User: The target is Immunity protein 26 from Flavobacteriaceae, or possibly one domain of it, and the binder is a 76-residue minibinder.

Target sequence: MEIGDIIEIEEKGKKAYLQYVKEAKNETLLEKMRVFYEIYDNRPHDVKSVIKDDFFFLDFPYRYGIKEKGVNLVGNIPLPDNFQLPKQFRTENVFGSGWRIVNDGGGSKVVEELNDEQKKLSPYGMWNIPEIFENLKNGWRLENWI

Starting binder: MKRRKKKVAVFLRAKRKGKTITITITIVDEDGEIITIDLEFPSDASKEEKKKEVMKVIQEVLKENNYVPLKFQYFA

The predicted pose of the binder on its target:
């Protein structure tokens, strides 16, 4: 497993692509991926073509999941030189209204409404493969998650 | 019964759909094992009722598997 690994996930004949961007740390025990929005019927001839400007970050069990059917290592493409990892993430408040803003390294706060910068924050936590496909099929995007 | 405790990360996620809210509990251990549990509630269930049931399920899983949470941000 190397930073930049391109991972193909598959469910019911559809394919989506993730890239490994951060090794697991003690705060989540999960690898961090960037997730590309496009769903494919077939693996592209050039794997580099799956990398798009639009993406979001997500925890994903790459170490564990690579042993499963429907998870394939299909390439490795270096991250851009100025690639920055997020320091914050967001999730819907589980027990009430509003949003929880989660800091990398620990701590969080609840806000009732997102400001413009907080709307750019990626989800905190893991989605399983069916969840990834359901959200992508339904047109979920970071900018419409409000 | 002495078993070696394993560190885990615990994640919560809520998804609202109509008159139902689903709270997903995800527990990841240091060996890469993952437990996922969905709990459904009426959307009019109180915060305290949901938190109590979610906490109960988490504690049962932690005890059953001898898990120690690394970080748990949703229960303050």
């Amino acid at each position: 497993m190397e930073i930049g690994d391109i991972i193909e996930i598959e469910e019911k004949g559809k394919k989506a692509y993730l890239q490994y961007v951060k090794e697991a740390k003690n705060e989540t025990l999960l690898e961090k991926m960037r997730v590309f929005y496009e769903i494919y019927d077939n693996r592209p001839h050039d794997v580099k073509s799956v990398i798009k400007d639009d993406f979001f970050f997500l925890d994903f069990p790459y170490r564990y999941g690579i042993k499963e059917k429907g998870v394939n290592l299909v390439g490795n493409i270096p991250l851009p030189d100025n690639f920055q990892l997020p320091k914050q993430f967001r999730t819907e408040n589980v027990f009430g209204s509003g949003w929880r803003i989660v800091n990398d390294g620990g701590g969080s706060k609840v806000v009732e409404e997102l400001n413009d910068e907080q709307k750019k924050l990626s989800p905190y936590g893991m989605w399983n493969i069916p969840e990834i496909f359901e959200n992508l099929k339904n047109g979920w995007r970071l900018e419409n998650w409000i | 019964m002495k078993r070696r405790k394993k560190k885990v990360a615990v994640f919560l996620r809520a998804k609202r759909k109509g008159k139902t809210i689903t709270i997903t509990i995800t527990i990841v251990d240091e060996d890469g094992e993952i437990i996922t549990i969905d709990l459904e509630f009426p959307s009019d269930a109180s915060k305290e009722e949901k938190k109590k049931e979610v906490m109960k399920v988490i504690q049962e899983v932690l005890k059953e598997n001898n898990y120690v949470p690394l970080k748990f941000q949703y229960f303050a």

What is the site like?

Expert: It is largely made of target loops, carrying the nonpolar L29, L30, V94, F95, Y124 and M126. Target helices add R63, K67 and E131, and strands add R100 and S108. All structures and effects here are computer predictions, with no experimental confirmation.

User: Take the starting binder as the template, to be replaced whenever a candidate does better. Is predicted binding diminished in the T26I, Q73D candidate?

Expert: No, it is enhanced, and this becomes the template. In the binder's second strand, T26 only grazes target M126, whereas isoleucine rests against it. In the terminal loop, D73 keeps the backbone hydrogen bond to target R100 and adds hydrogen bonds to target S108. Either mutation could account for the gain.

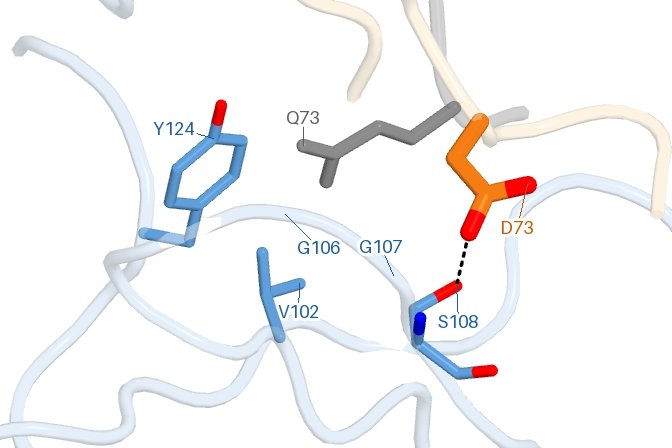
Q73D near target G107 and S108, with the old side chain gray, the new one orange and target residues blue. Dashes in these pictures mark polar contacts in a single prediction; a bond that most other predictions lack is treated as absent in the text.

User: I'm curious whether L12A with I26L leaves the target more firmly bound in the model.

Expert: No, less firmly, so the template stays. L12, in the first strand, touches target V94 and F95, but alanine reaches only V94. Leucine at 26 still meets target M126, so the lost F95 contact is the likelier cause.

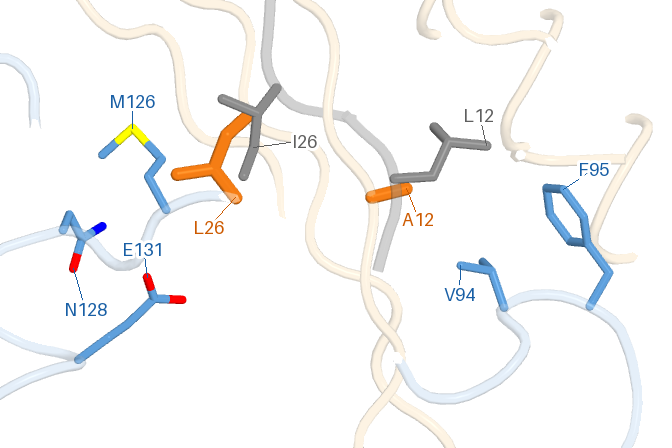
L12A and I26L with target V94, F95 and M126.

User: Would you expect F11Y with D73Q to help the binder engage the target?

Expert: No, it should hinder engagement, and neither is kept. Tyrosine preserves the first-strand ring's contacts with target L30, Y124 and G125 and adds a hydrogen bond to the target T28 backbone. Glutamine at 73, however, loses the bonds to target R100 and S108, which may outweigh that addition.

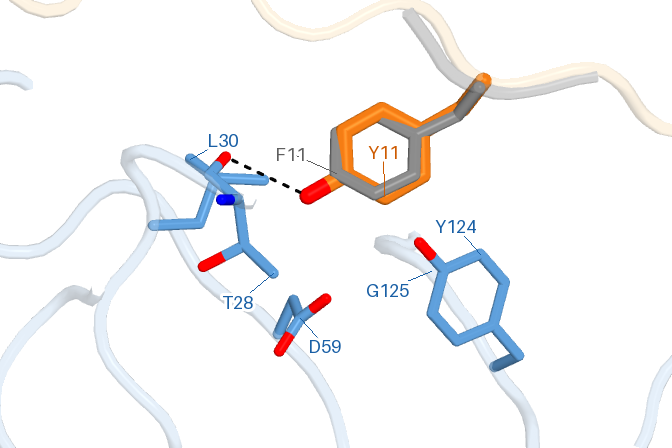
F11Y among target T28, L30, Y124 and G125.

User: Could V28M weaken the interaction?

Expert: Yes, it likely weakens it, so valine stays. Both side chains touch target L30 from the second strand. With methionine, binder R16 gains a hydrogen bond, but binder F11 loses target Y124, binder L70 loses target L29, and binder Y74 loses its bond to target R100. The longer side chain may shift how the binder sits.

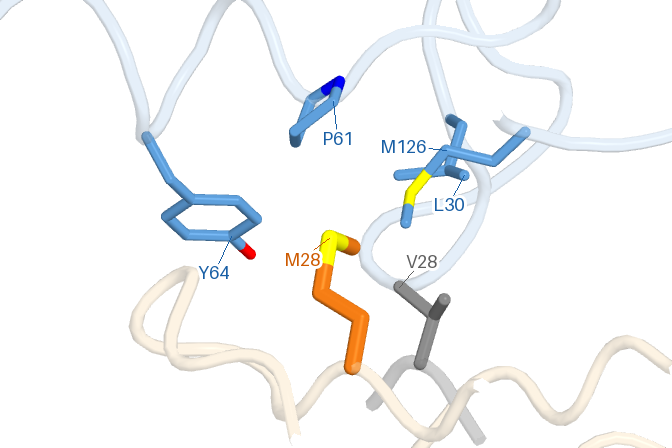
V28M near target L30, P61 and M126.

User: Is modelled binding diminished by R13K with K50Q?

Expert: No, it is enhanced, and both join the template. Lysine in the first strand keeps arginine's salt bridge to target E131 and hydrogen bond to the target M126 backbone. Q50, in the helix, still touches target F95. The new contacts arise elsewhere: binder R16 bonds to the target V94 backbone, the binder E30 backbone bonds to target R63, and binder E33 pairs with target K67. Neither mutation can be credited alone.

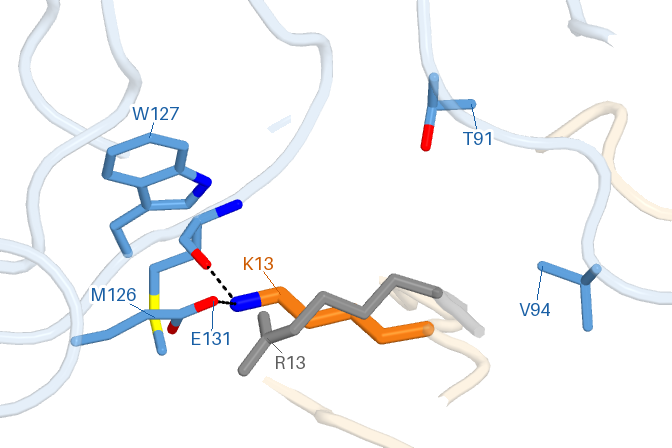
R13K beside target M126, W127 and E131.

User: Does L12Q with R16K leave the target more firmly bound in the prediction?

Expert: No, far less firmly, and both are dropped. Polar glutamine hardly reaches target V94 and F95, which leucine covers. Further along the first strand, R16 hydrogen-bonds to the backbone of target V94 and G96, while lysine finds no stable partner. Arginine's broad guanidinium group may supply something that charge alone cannot.

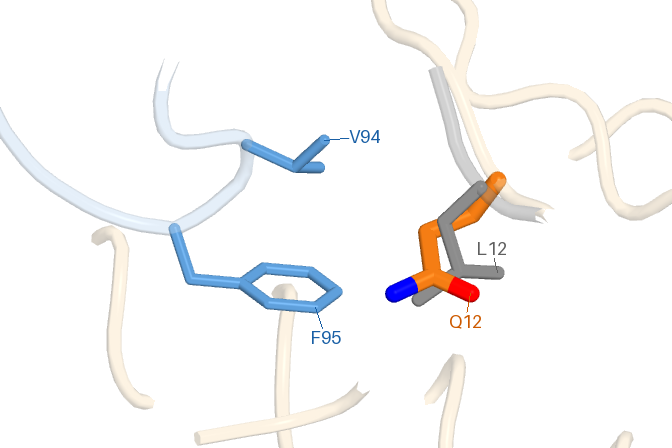
L12Q beside target V94 and F95.

User: Would you expect A14V to help engagement?

Expert: Yes, it should help, and it enters the template. This first-strand position touches target V94 before and after. As the only mutation, valine earns the credit, plausibly because it buries more nonpolar surface and its branched shape suits a strand.

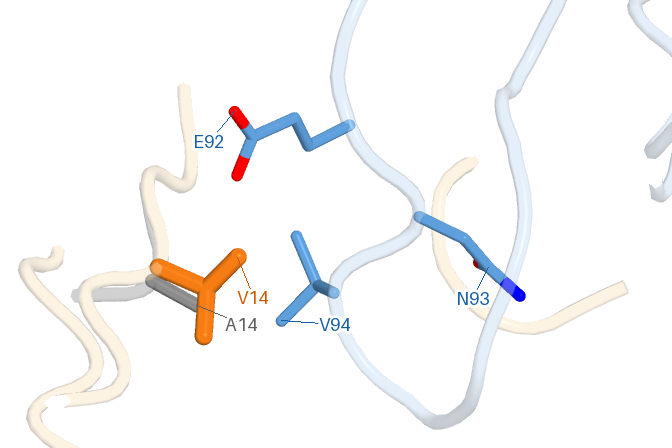
A14V near target E92, N93 and V94.

User: Could Y74I with F75Q weaken the interaction?

Expert: Yes, it likely weakens it greatly, so the template stands. In the terminal loop, Y74 lies against target V94 and Y124, and F75 against target F95. After mutation, I74 touches F95 instead, and Q75 makes a backbone bond to target R100. Binder D73 also loses bonds to target R100 and S108, suggesting that one or both rings hold this loop in position.

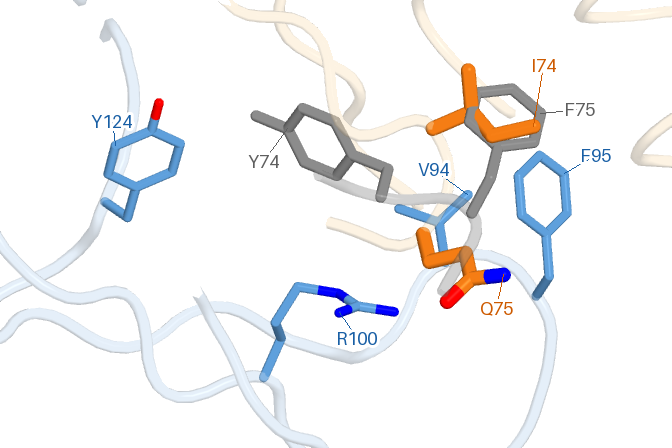
Y74I and F75Q with target V94, F95, R100 and Y124.

User: Is predicted binding diminished in the V8A, E33D candidate?

Expert: No, it is about the same, and the template is unchanged. First-strand position 8 only brushes target L29 with either side chain. In the third strand, aspartate preserves glutamate's salt bridge to target K67, so little changes at the interface.

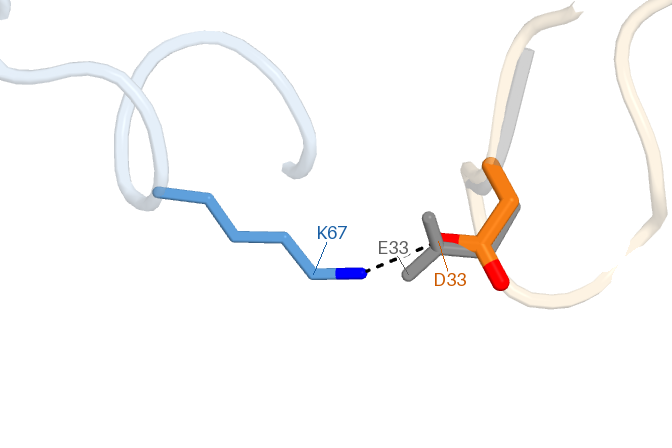
E33D beside target K67.

User: I'm curious whether L12K with Q50E gives a firmer modelled grip.

Expert: No, a far weaker one, and it is set aside. The candidate has no reliable placement on the target, so its contacts cannot be read. In the template, L12 and Q50 both touch target F95, and L12 also touches target V94. Bringing new charges to this greasy patch may be costly, since they must shed water to be buried.

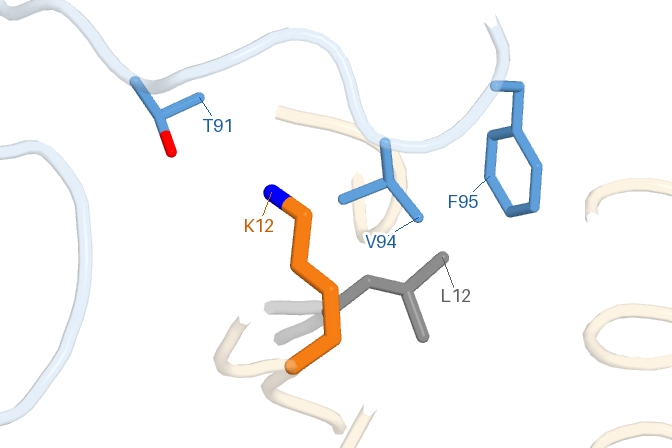
L12K with target T91, V94 and F95.

User: Would you expect V14M with E30Q to help?

Expert: No, it should hinder engagement severely, and neither is kept. Loop position 30 retains its backbone bond to target R63. Methionine at 14 makes only glancing contact with target V94, and nearby binder R16 loses its bonds to target V94 and G96. Position 14 seems to suit a compact side chain, though the charge lost at 30 may also matter.

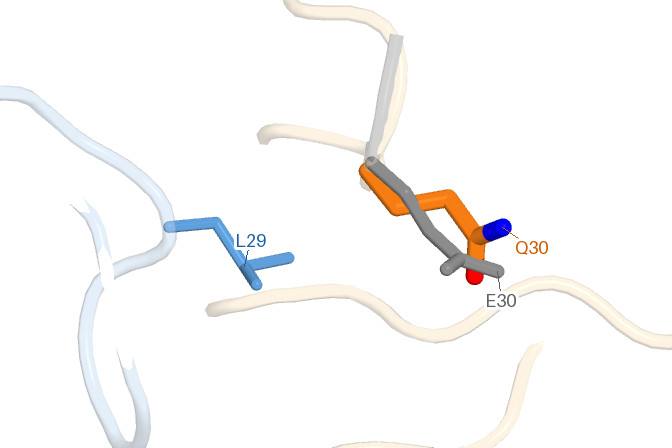
E30Q near target L29.

User: Could E30D with K51Y weaken the interaction?

Expert: Yes, it likely weakens it greatly, so both are discarded. D30 keeps the backbone bond to target R63 and adds contact with target L29, while Y51 in the helix touches target F95 as lysine does. The losses lie elsewhere, between binder K47, D73 and Y74 and target G96, S108 and V94, respectively. A bulky ring at 51 may nudge the binder out of place, but E30D could contribute.

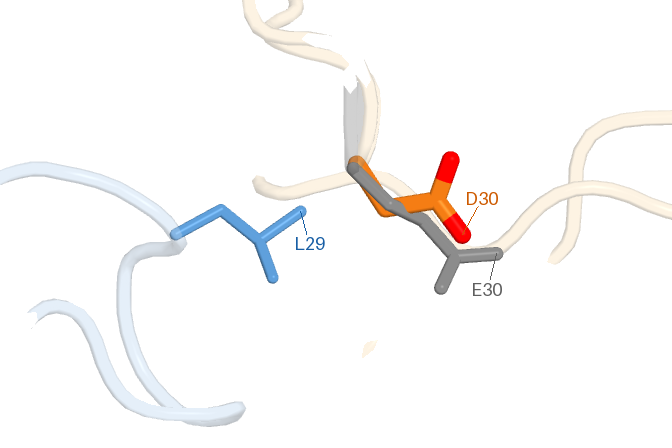
E30D near target L29.

User: Is modelled binding diminished by K13M with K47Y?

Expert: Yes, diminished, and the template stays. Methionine cannot form lysine's salt bridge to target E131, and the bond to the target M126 backbone goes too. Y47 in the helix retains contact with target F95 and G96. Binder R16 gains a salt bridge to target E92, yet that apparently does not compensate, and the missing charge at 13 is the more evident suspect.

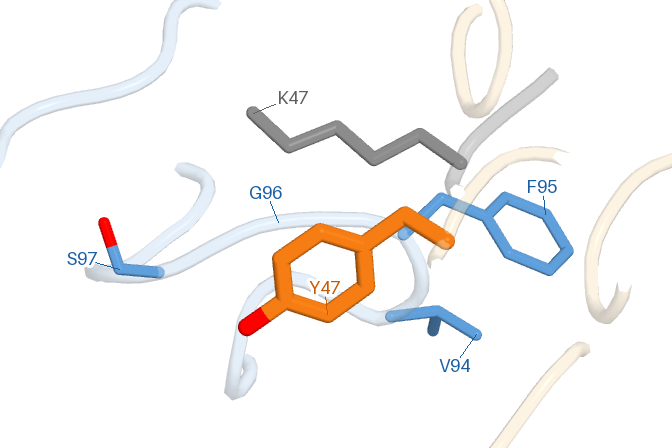
K47Y near target V94, F95 and G96.

User: Does R16K with L70N leave the target more firmly bound in the model?

Expert: No, far less firmly, and both are dropped. K16 again lacks arginine's bonds to the backbone of target V94 and G96. In the terminal loop, L70 nestles against target N26, E27 and L29, which the more polar asparagine only skims. Both R16K candidates fare badly, but each carries another mutation, so arginine's importance remains an inference.

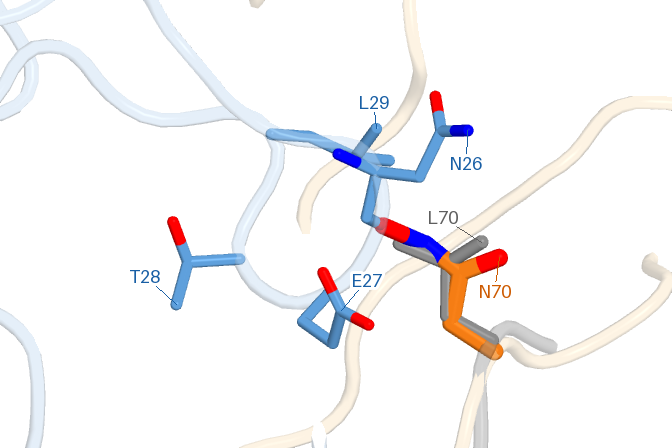
L70N near target N26, E27 and L29.

User: Would you expect K13R with K51V to help engagement?

Expert: No, it should hinder it severely, so both lysines stay. R13 makes the same bonds to target M126 and E131, and V51 still touches target F95, so the contacts do not explain the drop. Earlier templates carry R13, and both candidates that replace K51 suffer, which tentatively points to position 51.

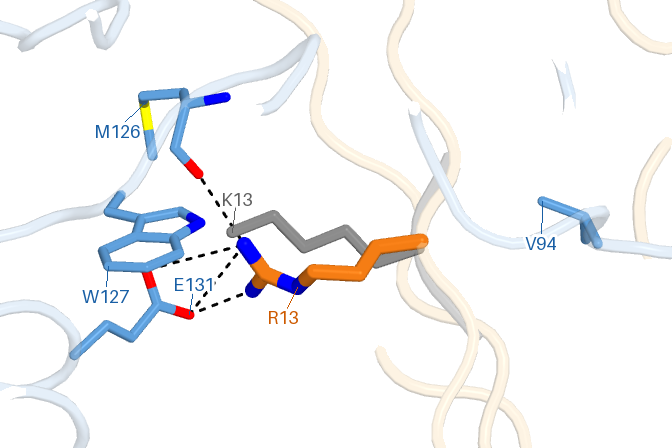
K13R beside target M126, W127 and E131.

User: Could F11L with D73E weaken the interaction?

Expert: Yes, it likely weakens it greatly, and neither is adopted. Leucine keeps target L30 and Y124 and picks up M126, but gives up the ring's contacts with T28 and G125. Glutamate retains aspartate's charge yet loses the bonds to target R100 and S108. Glutamine is equally long and also loses them, suggesting that position 73 needs a short side chain.

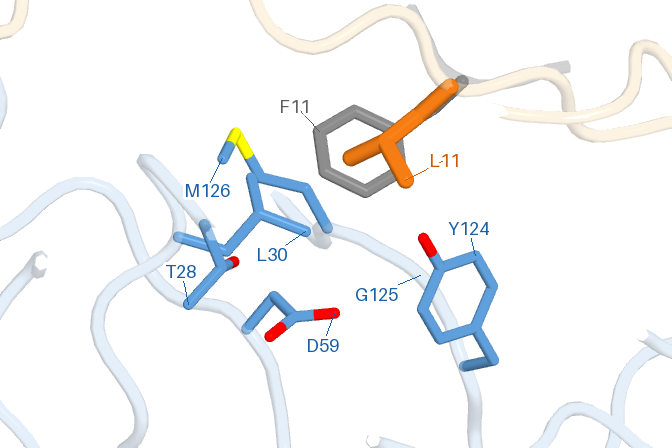
F11L among target T28, L30, Y124, G125 and M126.

User: Is predicted binding diminished in the E33Q, I34N candidate?

Expert: No, it is essentially undiminished, though the template stays. Q33 trades the salt bridge to target K67 for contact with target Y64. I34 touches target P61, Y64 and M126, whereas asparagine merely grazes M126. These third-strand contacts appear dispensable, unless the mutations offset each other.

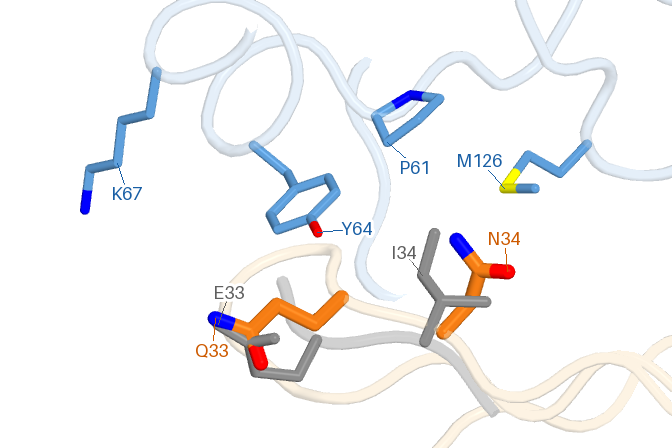
E33Q and I34N with target P61, Y64, K67 and M126.

User: Which design comes out best overall?

Expert: The template carrying R13K, A14V, T26I, K50Q and Q73D. Its predicted binding is far better than the starting binder's, and its interface is modelled with confidence.

Final binder: MKRRKKKVAVFLKVKRKGKTITITIIIVDEDGEIITIDLEFPSDASKEEQKKEVMKVIQEVLKENNYVPLKFDYFA

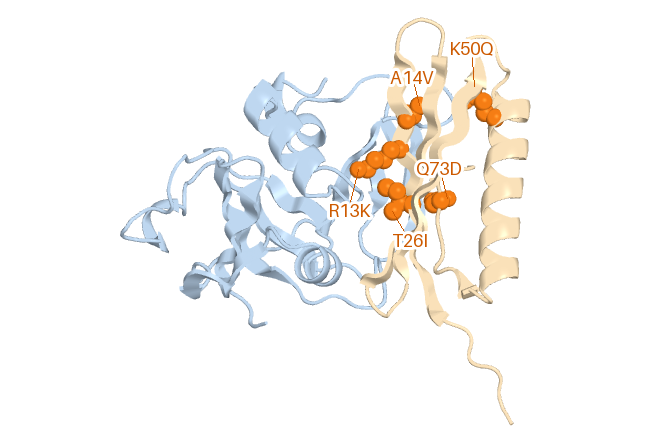
The whole final complex, with the target pale blue, the binder pale orange and side chains that differ from the start as orange spheres.

User: What does this target want from a binder?

Expert: The predictions favor nonpolar cover for target V94 and F95, supplied by leucine at binder position 12, valine at 14 and the aromatic pair at 74 and 75, with Q50 and K51 alongside. Around target L29, L30, Y124 and M126, they favor binder F11, I26, V28 and L70. The preferred polar anchors are a positive side chain at 13 for target E131, arginine at 16 for the backbone of target V94 and G96, and aspartate at 73 for target S108. Binder positions 8, 33 and 34 look tolerant.

The predictions disfavor small, polar or charged residues at 12, methionine at 14 or 28, lysine at 16, longer side chains at 73, replacing K51, and removing both terminal rings. Only A14V and V28M are tested alone, so the other preferences are inferred from paired mutations.